Researcher: The target is a flavin reductase like domain-containing protein: MNPPTDPPTDPLGDPPAGQVDPAAFRHVLGHVPTSVCVVTTTTARGPVGVTVGSFTSVSLDPPLVVFYGGLRSASARAIVDAGRFRVNVLAEDQHEVCAAFAGRAADRFGTGTWDLAAPAGPRLDGALAWLECDVEDSYPAGDHLAVVGRVRHPEAADGRRGPLVFQRGRLSRLDPATARHTPTHPFDWWGI

The starting nanobody, numbered sequentially along its chain, is: QVQLVESGGALVQPGGSLRLSCAASGFILSISSMRWYRQAPGKEREWVAGISSDEDFTSYEDSVEGRFTISRDDARNTVYLQMNSLKPEDTAVYYCAALVQLSPGYTRKYWGQGTQVTVSS

Here is the predicted structure of the unmutated complex.
């Protein structure tokens, strides 16, 4: 059990109801596996990109996706201003690309092979999948900015590589030998 | 009340030129990203051109680059699409769109009603 959140500045009073310790929050949420994506666009000052673990589908009709960037993220704001972006879904062997965009590296696009002139934003060679998107909405969600994109062109790679996965603070890959079929009642079982 | 009203659509011969206008109201144009889309009969609406709010950075779909120019006049609250060297495949309804910042962090896309461009001999 994680320790309770710190009490308020009055040590004799009960802690405020509903406070969640950030370390406990991160620890529990770390159990949820995520994809790893690099979201890219092009600006007057050149290409920009940001690594996110928050990319997911939102809607089939219209075809919508979402990702979250820090509310003060220069890259997320640049993506909204550009109005278009590409989602590059990282393959299992692309952890070095993930690291380049997650940090403060000066030449983020120097890791990996990129088509910097690709539509909607730089295209990572060897990625698992790509989505060209238009920005539909953005809004603050706590300390993050939600960016909703409308998918104009989805593409999957021809290869058989698996995804890069983030879980419990680690980058991993799926074990294909353990894959199992889903239930046969798709609409009752899946949210999308 | 955000409104975008396109005008300037017409019938024009191949090789001709046309300028579309998009009159904007209900928001501040100078801080909004503005875009043009088009929809040919039986096809999906597609991106044509965009102009960012900062530095007026422009971008174009490959098939129109070099022929079309997006611009804006903040004093007149109007966005333009200058279309040169028009081809029959440019025939479509053209839509103006805006990414409007409603408040800090809140941005929403709005659409105009469209204006018909027909390129035909």

Modeller: All structures and outcomes here are computed rather than measured, with each effect reflecting how a model rates the predicted interface.

Researcher: What does S52→K/K109→H do to the nanobody?

Modeller: It is predicted to weaken binding greatly. In the parent, CDR2's S52 grazes target D81, while CDR3's K109 forms a salt bridge and a backbone hydrogen bond with target E136. The mutant cannot be placed reliably, so its contacts are unknown.

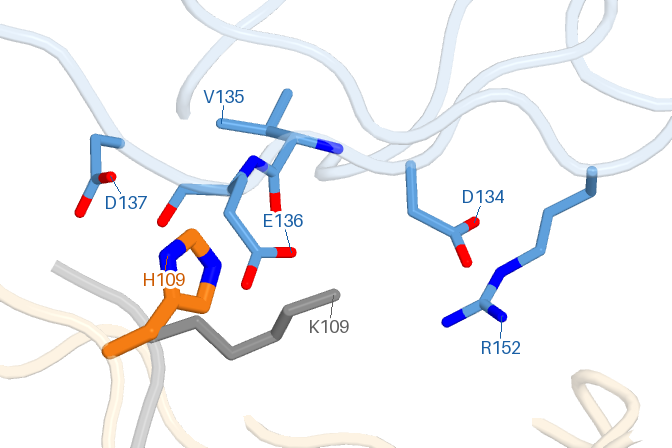
K109→H overlaid on the parent's pose, with the old side chain gray, the new one orange and target residues, including E136 and R152, blue. The close-ups each come from a single predicted structure, whose polar contacts are dashed; the text goes by what most predictions agree on, which may be fewer bonds.

Researcher: And D54→E/Y106→R/K109→R?

Modeller: Predicted binding is sharply reduced, with no dependable pose. The parent's Y106 rests against target Y139 and P140, rings that may suit an aromatic partner better than arginine, though the other mutations could contribute.

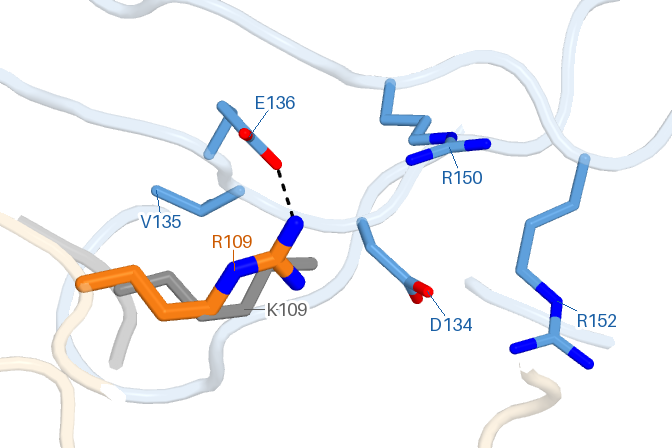
K109→R near target E136, R150 and R152.

Researcher: What about S52→T/K109→N?

Modeller: This mutant is predicted to bind far better and becomes the parent. T52, with its extra methyl group, packs against target D81, although binder S33 loses its bond to that side chain. N109 gives up the salt bridge to target E136 but keeps the backbone bond and packing, and no longer puts a positive charge beside target R152. Closer packing, less repulsion or both could explain the gain.

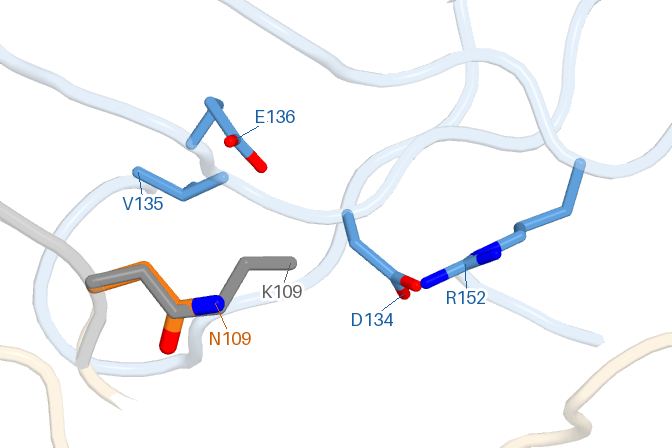
K109→N beside target E136 and R152.

Researcher: How does E55→D/Y106→W fare?

Modeller: It underperforms in silico. Binder E55 lies against target A44 and forms a salt bridge with R45; the shorter aspartate loses both and sits near the negative charge of target D81. W106 keeps tyrosine's packing partners, so I suspect position 55, although contacts also shift at binder G105 and T107.

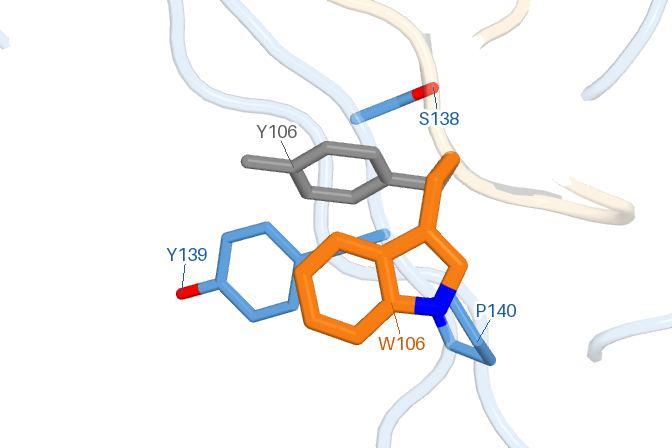
Y106→W with target S138, Y139 and P140.

Researcher: What happens with T52→K/R108→P?

Modeller: The predicted effect is strongly negative, and the binding mode is uncertain. Proline cannot reproduce R108's salt bridge to target D137 and may distort the CDR3 backbone. Lysine may also be too long for the spot T52 fills against target D81.

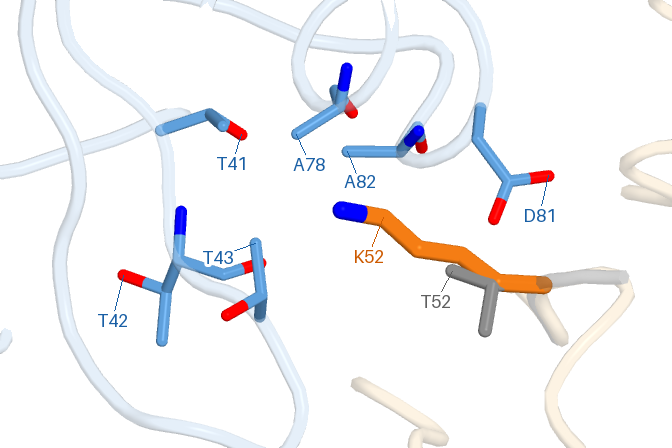
T52→K superimposed on the parent's pose, near target T42, D81 and A82.

Researcher: And D54→L/L99→I?

Modeller: It is predicted to bind much worse. L54 removes a like charge near target D81 but also loses the backbone hydrogen bond to it. In CDR3, I99 still touches target V135 and adds G83, while binder T107 loses its packing with target V80. The missing bond or isoleucine's different branching may be responsible.

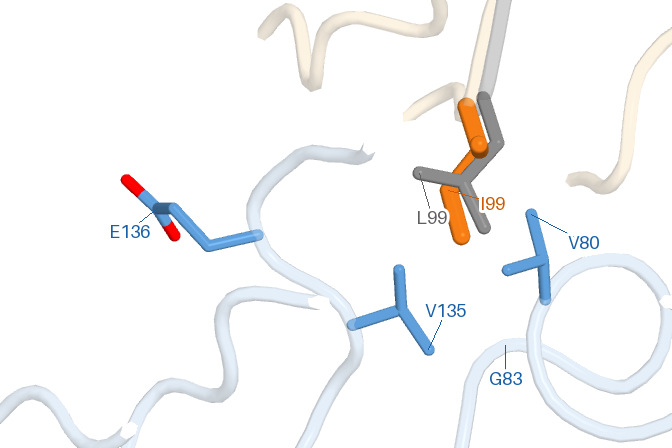
L99→I among target V80, G83 and V135.

Researcher: What does G105→D/T107→S/N109→R give?

Modeller: Predicted binding is greatly reduced. D105 forms salt bridges with target R72 and R77, and R109 with target E136. However, glycine's backbone bonds to target S138 and Y139 disappear, and S107 lacks threonine's packing against target V80. Added charge pairs may not make up for a poorer fit along this target strand.

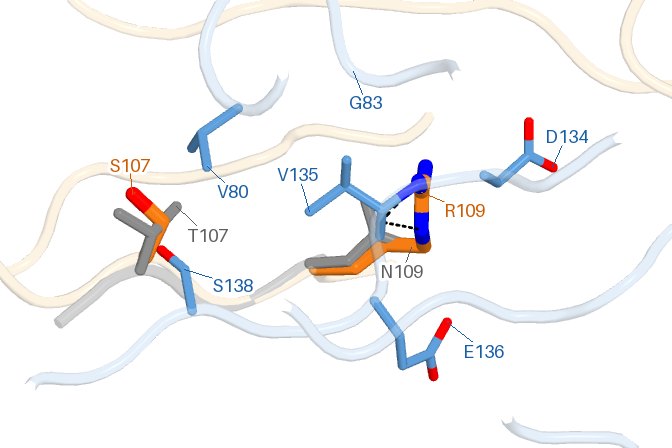
N109→R and T107→S with target V80, E136 and S138.

Researcher: How about T52→K/F57→N/T107→S?

Modeller: It underperforms badly in silico, leaving no trustworthy pose. In the parent's CDR2, F57 covers target T42, T43 and A44, a surface that small, polar asparagine probably cannot span. Lysine at binder position 52 is again a suspect too.

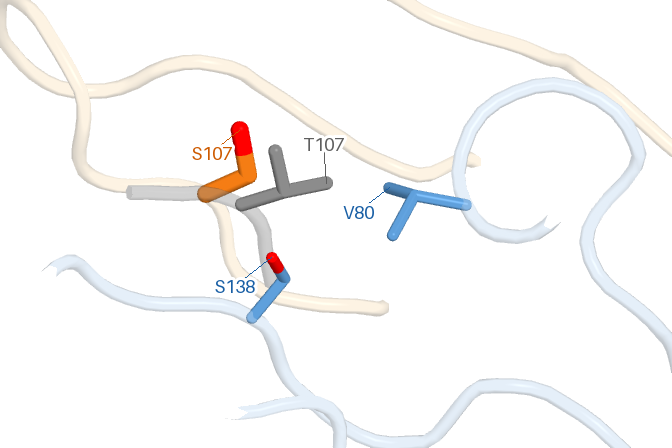
T107→S beside target V80 and S138.

Researcher: And S53→A/G105→T/R108→K?

Modeller: These mutations are predicted to weaken binding severely, and the new contacts cannot be assigned. Alanine removes the hydroxyl that S53 offers target D81, threonine adds bulk where G105 meets the target strand, and lysine may not match arginine's geometry at target D137.

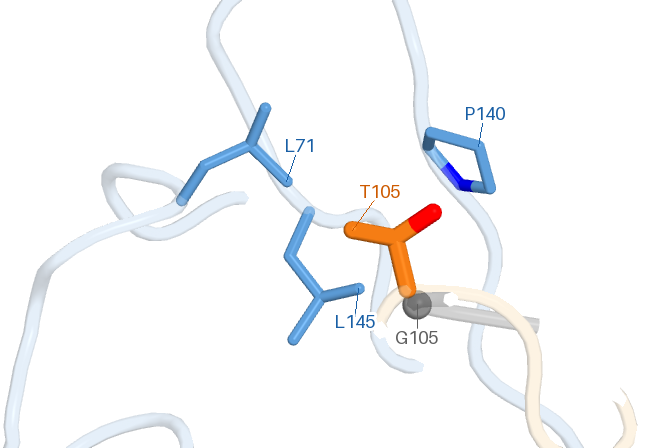
G105→T near target L71, P140 and L145.

Researcher: What is the effect of F57→L/R108→Y?

Modeller: The predicted effect is negative and large, with no reliable placement. Leucine offers target T42 to A44 less flat surface than phenylalanine, and tyrosine has no positive charge for target D137. Either loss could matter.

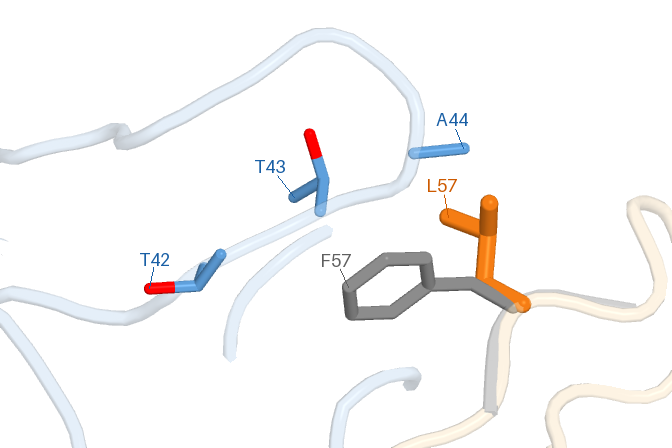
F57→L laid onto the parent's pose beside target T42, T43 and A44.

Researcher: What about S32→A/D56→G/T107→S?

Modeller: The mutant is predicted to bind worse. Binder positions 32 and 56 have no persistent target contact before or after. S107 keeps the backbone pairing with target S138 but loses the side-chain bond and the packing against target V80. That suggests threonine's methyl matters, though indirect effects are possible, since binder E55 also slips off target A44.

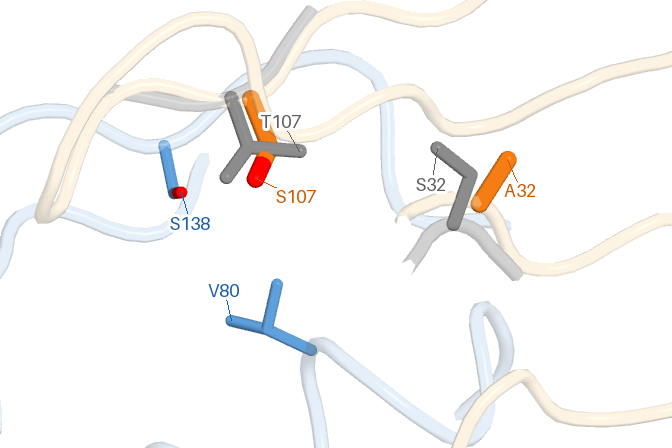
T107→S and S32→A, shown with target V80 and S138.

Researcher: And R35→M/D54→K/L99→F?

Modeller: Predicted binding is reduced steeply, and no convincing complex emerges. The parent's L99 sits against target V135, which binder R35 also brushes, so phenylalanine may crowd that spot. Lysine could in principle complement target D81, but its own effect cannot be separated out.

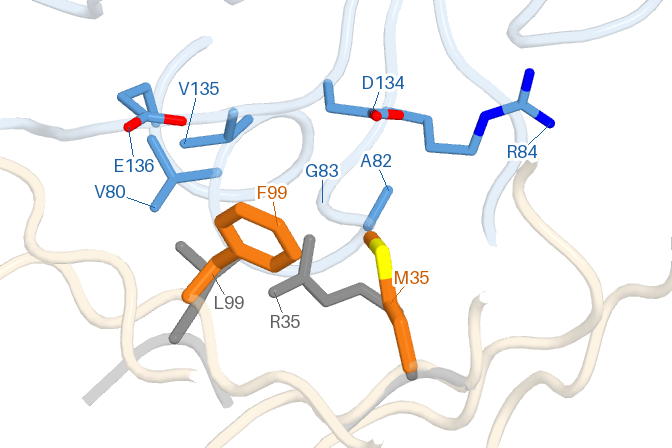
L99→F and R35→M overlaid on the parent's pose, near target V80, G83 and V135.

Researcher: How does E55→G/T107→S/N109→R compare?

Modeller: It is predicted to bind far worse than the parent, with its pose unresolved. Glycine removes the side chain that engages target A44 and R45, while arginine may bring back repulsion from target R152.

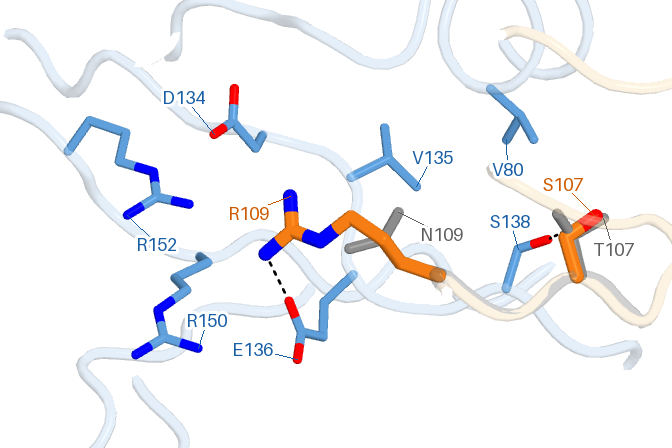
N109→R and T107→S with target E136, S138 and R152.

Researcher: What does S53→T/D54→E/S103→A do?

Modeller: It outperforms the parent in silico and is carried forward. T53 preserves serine's hydrogen bonds to target D81. E54 keeps its backbone bond to D81, but its charge is no longer close by, which may ease repulsion. Binder position 103 has no steady contact either way. Elsewhere, binder T107 gains a bond to the backbone of target S138 and loses its V80 packing, while binder G105 loses its S138 bond. No single mutation can take the credit.

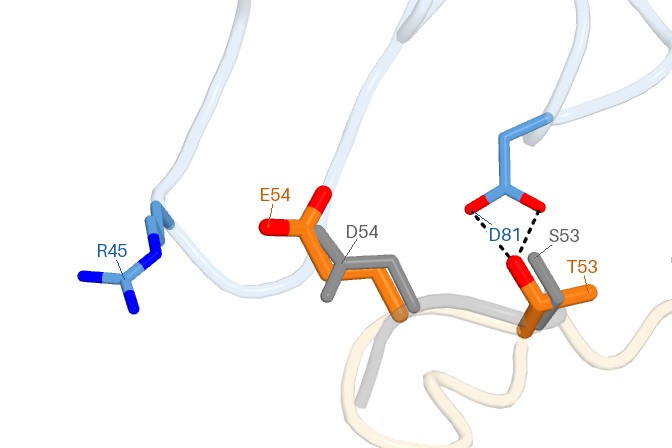
D54→E and S53→T beside target R45 and D81.

Researcher: And F57→T/G105→W/T107→S?

Modeller: The combination is predicted to weaken binding substantially. T57 retains only target A44 among phenylalanine's partners, and binder E55 loses target A44 and R45. W105 reaches target L71 and P140, but binder Y106 loses P140, and S107 keeps only its backbone pairing with target S138. The new packing apparently cannot offset these losses.

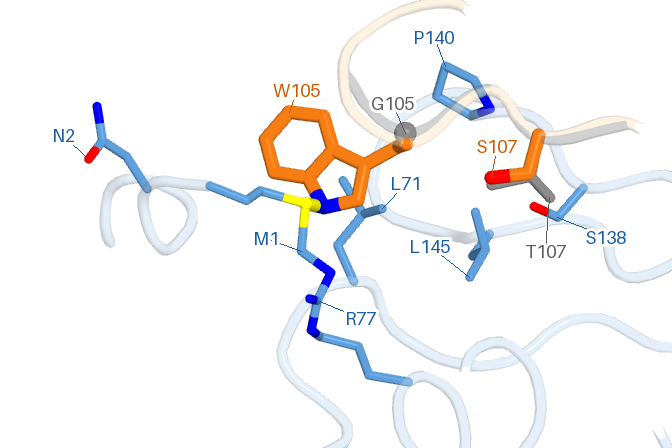
G105→W and T107→S with target L71, S138 and P140.

Researcher: Which design is best overall?

Modeller: The one carrying S52→T/S53→T/D54→E/S103→A/K109→N. It is predicted to bind far better than the start, with a confidently modelled interface.

Its sequence is: QVQLVESGGALVQPGGSLRLSCAASGFILSISSMRWYRQAPGKEREWVAGITTEEDFTSYEDSVEGRFTISRDDARNTVYLQMNSLKPEDTAVYYCAALVQLAPGYTRNYWGQGTQVTVSS

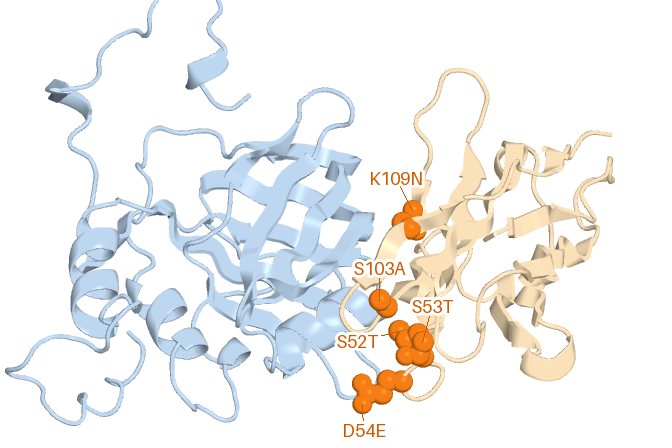
The final complex, with the target pale blue, the binder pale orange and side chains that differ from the start as orange spheres.

Researcher: What does this target want from a binder?

Modeller: Every mutant combines mutations, so individual preferences are inferences. The predictions favor a CDR3 whose backbone pairs with the target strand at E136 and S138, using neutral N109 and threonine at 107. Alongside, binder R108 supplies a positive charge for target D137, Y106 an aromatic ring for target Y139 and P140, and L99 an aliphatic contact for target V135.

In CDR2, they favor small threonines at 52 and 53 against target D81, glutamate at 54 with its charge held clear of it, E55 long enough to reach target R45, and F57's broad ring over target T42 to A44. Binder S33, Y37 and W47 contact target D81, D134 and R84 respectively, but are never varied.

The predictions disfavor combinations that put lysine at binder position 52, arginine at 109, serine at 107 or a larger residue at G105, or that replace E55, F57, L99 or R108. They favor preserving the strand pairing and CDR2 fit over adding salt bridges or bulk at their expense.